Interviewer: The target is the LytTR family transcriptional regulator DNA-binding domain-containing protein from Brochothrix thermosphacta.

Target sequence: MVLTNQSQSIGYQIKDILYLTTSSGMKNTLLITTTYGEFFIDGKITQIKKKFELDGFYIGLKSYIINLSAIKSINHSIGFVYFQNDTILELNTPSARKLLNHFKNRGGV

Starting minibinder: MIYLGKGEEERRRAYRAYLRERMRRVRRLLRRFGPRGREALEALYAAYEDLLRRARGSSEELRERIERLDRRFEEVLREIAR

A model of the two together, with the target as the first chain:
Amino acid sequence: MVLTNQSQSIGYQIKDILYLTTSSGMKNTLLITTTYGEFFIDGKITQIKKKFELDGFYIGLKSYIINLSAIKSINHSIGFVYFQNDTILELNTPSARKLLNHFKNRGGV
Amino acid sequence: MIYLGKGEEERRRAYRAYLRERMRRVRRLLRRFGPRGREALEALYAAYEDLLRRARGSSEELRERIERLDRRFEEVLREIAR
């Protein structure tokens, strides 16, 4: 399954995605975490980062693509990213700091 | 968790890979937050490991059990964050 801009074809839209990450156990497979659940798709993270960047995702981490618009808050001291639906992604502290710095700058606030 | 276009065996393989990945995440958290949250994290690791080793039944049943453990994982993360 591949995510597209075609709404309703698979019941998911790009705006419903919280983050994507690599799967260490499956070649060329990504885990997509959405407001409706988790999905596996075929793909390499390096091949899709540019497309997601155009849709407002942060692509500065090696193994994650994170929807900046879905973030509620970031506790960078412990590396936790809180999404609007209360989902938590734990990052290492350097990665959380990079994300926080970019998150602050994207809106100019 | 849905892995469309794949057979039952492929879905079960995907769920086992997911469980191993969860266990690695819990181990990383143990190294970072050992004194804080150690008992809860160890219990969570054991629960994921037990599911990985003893999972029987359909991929749908496995998915449901994974989802229950993931909810507990989020509860543990919130406890650590306090």

All structures and binding changes here are computed predictions, not laboratory measurements.

What happens in the first trial, E21D in the binder's helix 1?

Designer: Predicted affinity increases, and E21D is carried forward into the parent, the best design so far. The binder's E21 only grazes target S24, whereas D21 hydrogen-bonds to S23 and S24, including the backbone of S24. Aspartate is one carbon shorter, which probably places the same charge better against this loop. Elsewhere, binder L4 gains packing on target N5, and binder K6 forms a salt bridge with target D42.

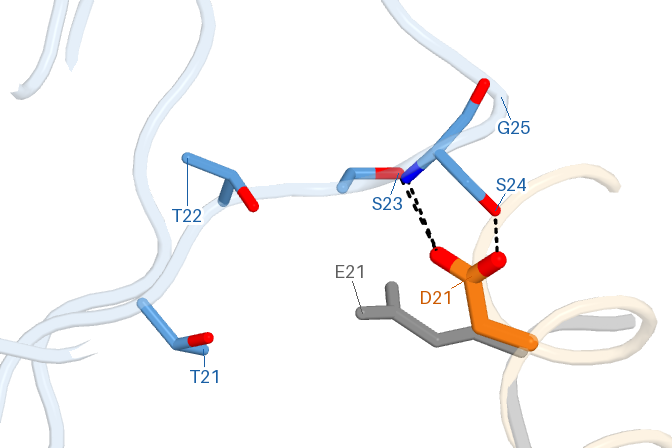
E21D beside target S23, S24 and G25, with the old side chain gray, the new one orange and target residues blue. These views use one predicted model apiece and draw its polar contacts as dashes; the discussion ignores those that don't recur across predictions.

Interviewer: And the opposite exchange in helix 3, D70E?

Designer: It scores level with the parent, so D70 stays. Both side chains sit close to the negatively charged target E38, and lengthening the acid presumably does nothing to relieve the repulsion.

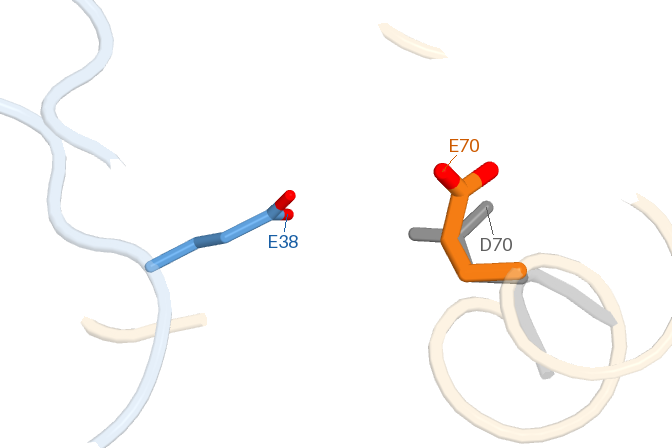
D70E beside target E38.

Interviewer: What does A14R do in helix 1?

Designer: Predicted affinity is essentially unchanged, and the parent keeps alanine. Binder A14 rests against target M26, while arginine lies against F40 and makes a salt bridge with D42. Binder Y3 and L4 lose their contacts with target T29 and N5, respectively, so gains and losses may cancel.

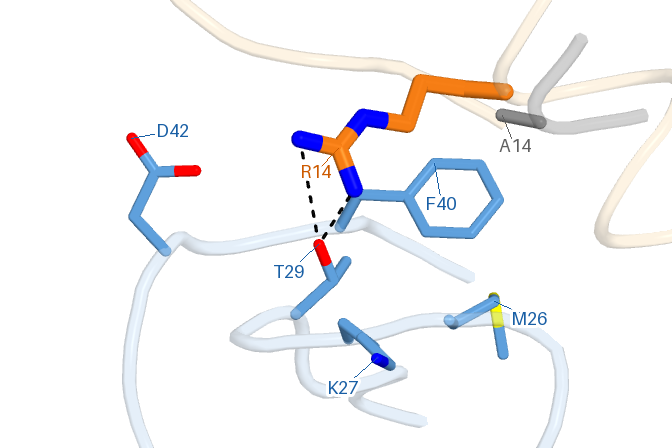
A14R with target M26, T29, F40 and D42.

Interviewer: How about A81E, near the end of helix 3?

Designer: It comes out far behind in the prediction and is dropped. Binder A81 packs against target F80. The variant has no reliable modelled placement, so its contacts are unknown, but a larger, charged group plausibly suits that hydrophobic surface poorly.

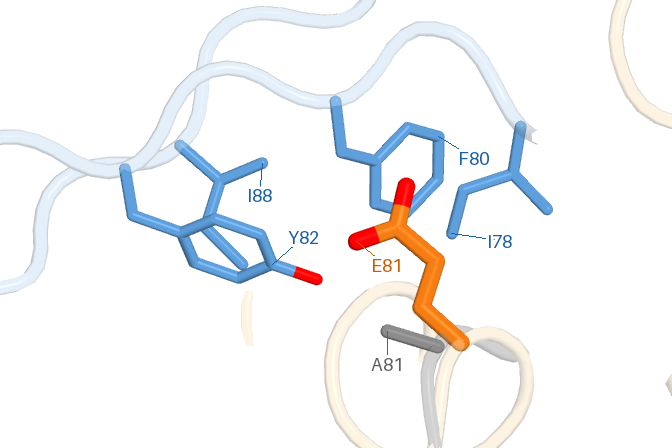
A81E laid onto the parent's pose, with target I78, F80, Y82 and I88.

Interviewer: How does L4S fare in the binder's opening loop?

Designer: It ties with the parent in the prediction and is not kept. Leucine packs against target N5, while the small, polar serine only brushes N5, Q8 and I10. Binder Y3 also loses target T29, and binder Y15 loses target F40. Leucine's bulk seems to contribute little here.

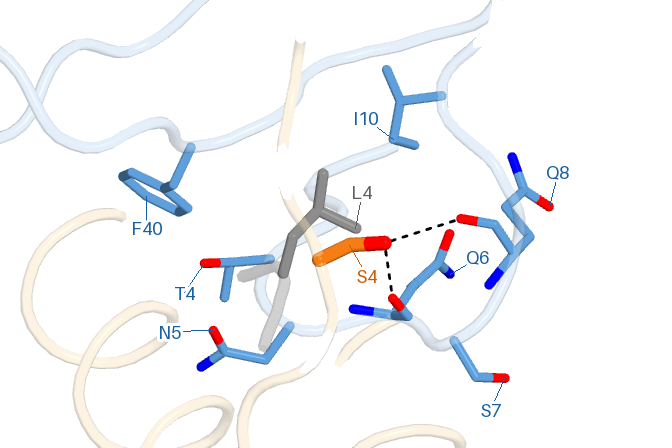
L4S with target N5, Q8, I10 and F40.

Interviewer: What comes of E74W in helix 3?

Designer: It is a poorer predicted binder, so the parent stands. Binder E74 touches target T87 and hydrogen-bonds to the backbone of I88. Tryptophan packs against both but gives up that bond. Binder R25 gains contacts with target I88 and E90, while the opening loop loses contacts with target F40 and T29, including a backbone hydrogen bond from binder I2. The large ring's packing may not repay these losses.

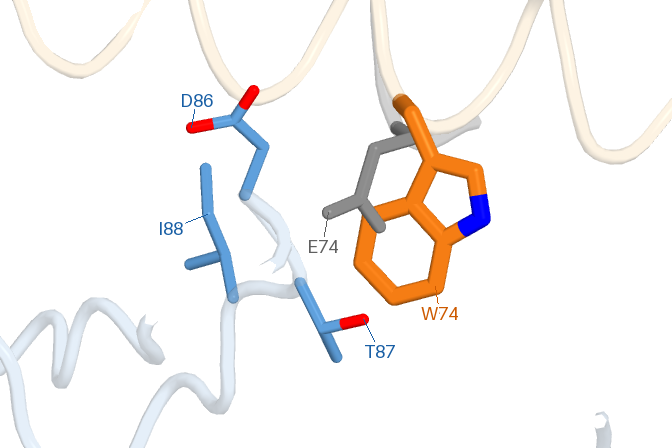
E74W with target D86, T87 and I88.

Interviewer: And L29R, back in helix 1?

Designer: Predicted affinity decreases sharply, and leucine stays. In the parent, L29 lies against target F80. With arginine, the prediction settles on no trustworthy arrangement, so I can only infer that this aromatic patch favors a nonpolar neighbour over a long, charged one.

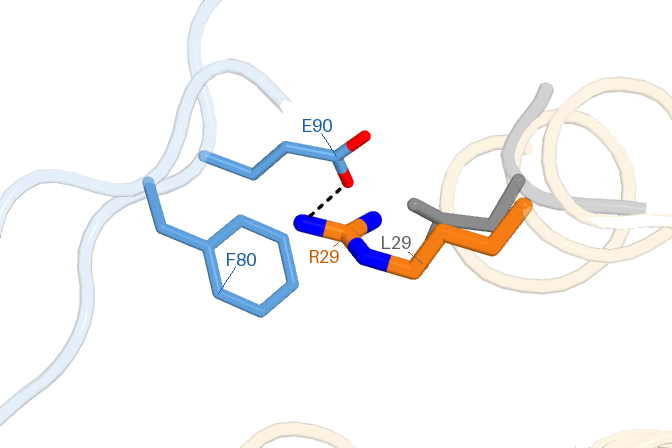
L29R with target F80 and E90.

Interviewer: What does the loop mutation L4P give?

Designer: It comes out ahead in the prediction and joins E21D in the parent. Leucine's packing on target N5 gives way to a glancing contact between proline and target F40, and binder Y3 loses target T29. Those contacts do not explain the gain. Proline restricts the backbone in a way that leucine and serine do not, so it may steady a useful loop shape.

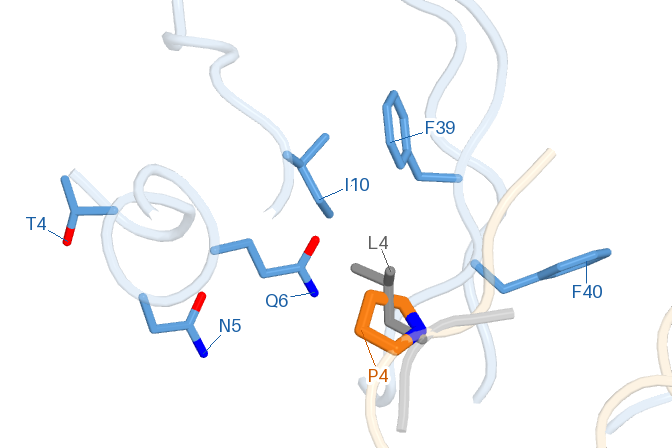
L4P with target N5, I10, F39 and F40.

Interviewer: In the same loop, what about I2T?

Designer: It scores about the same as the parent, which retains I2. Either residue packs against target F39 and forms backbone-to-backbone hydrogen bonds with E38 and F40, much as neighbouring strands do. Such bonds need no particular side chain, which probably explains the tolerance. Binder Y3 also picks up target I41, with no evident benefit.

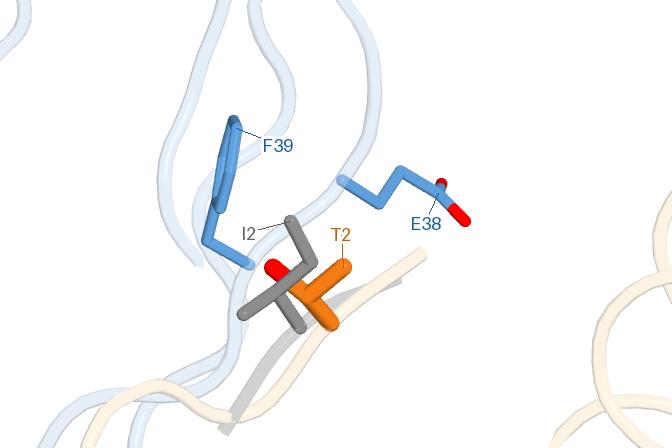
I2T with target E38 and F39.

Interviewer: How does L77F turn out in helix 3?

Designer: It scores below the parent and is set aside. Leucine and phenylalanine both sit against target F80 and I88. The variant even adds contacts: binder Y3 packs against target I41, binder R28 pairs with target E90, and the backbone of binder A81 hydrogen-bonds to target Y82. The contacts leave the decline unexplained, though a rigid ring may fit less comfortably than leucine.

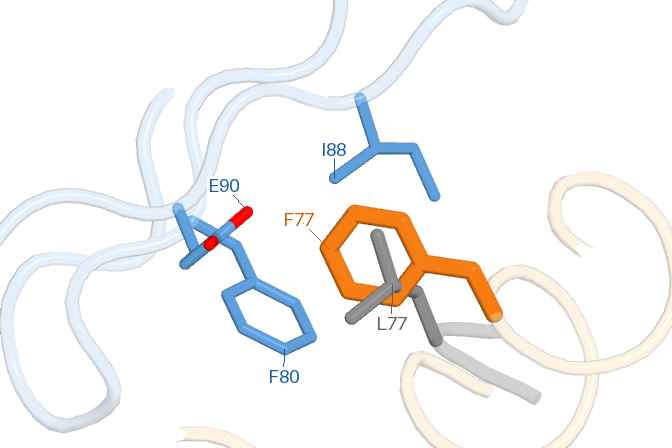
L77F with target F80, I88 and E90.

Interviewer: What is the result of R25Y in helix 1?

Designer: Predicted affinity decreases, so R25 remains. Arginine makes a salt bridge with target E90, whereas tyrosine packs against E90 and hydrogen-bonds to its backbone. Binder R28 and R32 form their own salt bridges with E90, yet the design still falls behind. That suggests it matters where the positive charge comes from.

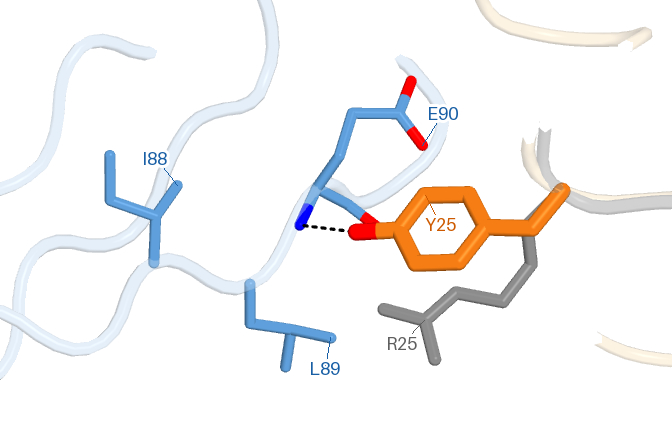
R25Y with target I88, L89 and E90.

Interviewer: And E74Q in helix 3?

Designer: It is a far better predicted binder, and the parent now carries L4P/E21D/E74Q. Glutamine keeps the hydrogen bond that E74 makes to the backbone of target I88 and adds packing on T87 and I88. Binder Y3 also gains contact with target M26. An amide can both donate and accept hydrogen bonds, and it costs less to bury than a charged carboxylate. Tryptophan also removes the charge but loses the bond, so the likely advantage is being neutral while still bonding to that backbone.

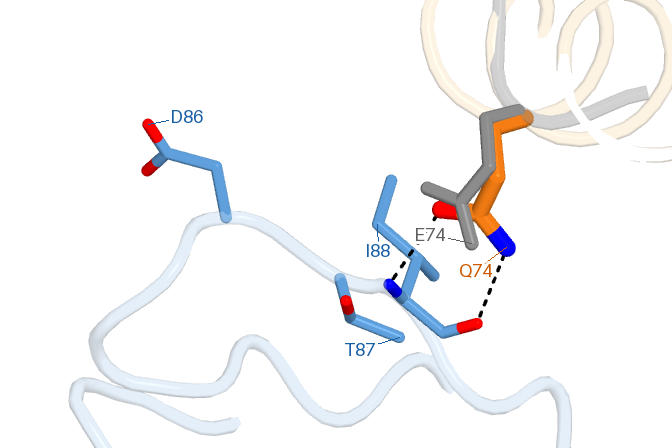
E74Q with target D86, T87 and I88.

Interviewer: Farther along that helix, what does A81M do?

Designer: It comes out behind in the prediction and is discarded. Alanine sits on target F80, while methionine reaches I78 instead. Binder P4 and A17 lose their packing on target I10 and G25, respectively, and binder R32 loses its hydrogen bond to target T93. Taken with A81E, this suggests that the position needs a small side chain, since even a hydrophobic extension appears to shift the fit.

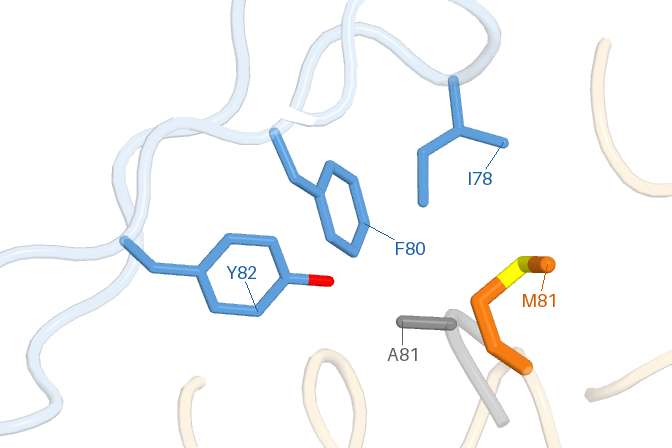
A81M with target I78, F80 and Y82.

Interviewer: What happens with Y3G in the opening loop?

Designer: Predicted affinity holds about steady, and the parent keeps Y3. Tyrosine packs against target M26 and F40, while glycine merely skims Q8. Binder M1 also loses target E38 and F40, and binder I2 loses its backbone bond to E38. Apparently the tip of this loop matters less than its contacts would suggest.

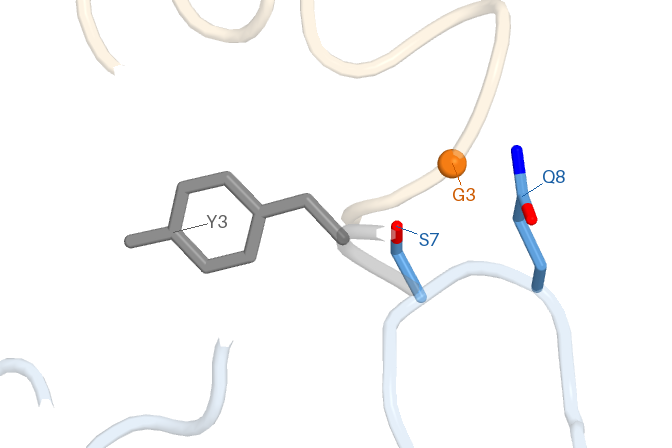
Y3G with target S7 and Q8, the old binder laid onto the new pose.

Interviewer: How about the charge reversal R24E in helix 1?

Designer: The prediction puts it on a par with the parent, so it is not adopted. Arginine hydrogen-bonds to target S24, and glutamate finds no lasting partner on the target. That bond seems dispensable, perhaps because binder D21 already engages the same loop.

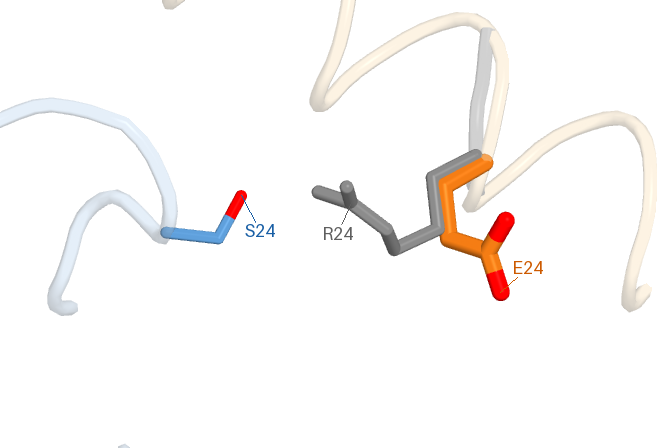
R24E beside target S24.

Interviewer: And I2E in the opening loop?

Designer: It scores neither clearly above nor below the parent, and I2 stays. Glutamate preserves the backbone bonds to target E38 and F40 and the packing on F39, although binder Y3 loses target M26. As with threonine, the position appears to work mainly through its backbone.

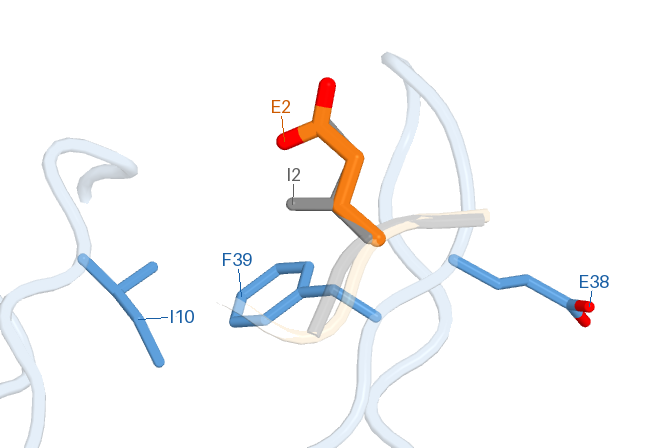
I2E with target I10, E38 and F39.

Interviewer: Which design is best overall?

Designer: The one carrying L4P/E21D/E74Q, which is a far better predicted binder than the starting design and has a confidently modelled interface.

Final sequence: MIYPGKGEEERRRAYRAYLRDRMRRVRRLLRRFGPRGREALEALYAAYEDLLRRARGSSEELRERIERLDRRFQEVLREIAR

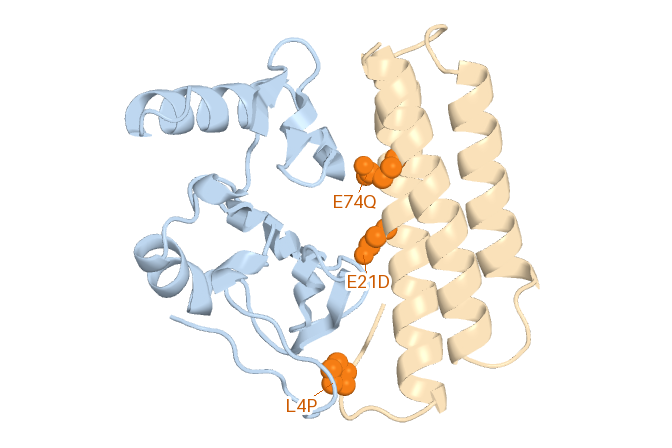
The final complex, with the target pale blue, the binder pale orange and the side chains changed by L4P/E21D/E74Q as orange spheres.

Interviewer: What does this target want from a binder?

Designer: The predictions favor nonpolar side chains of matching size around target F80 and I88: leucine at binder positions 29 and 77, and a small alanine at 81. They also favor well-placed polar groups, namely a short acid at 21 for target S23 and S24, a neutral amide at 74 for the backbone of target I88, and arginine at 25 for target E90.

In the binder's opening loop, which runs alongside target E38 to F40, they favor proline at 4, possibly for its stiffness. Binder positions 2, 3, 14, 24 and 70 tolerate the mutations tried, without any clear gain. The predictions argue against putting charged side chains against target F80, adding bulk at binder positions 77 or 81, and placing large aromatic residues at 25 or 74, even when such changes create new contacts.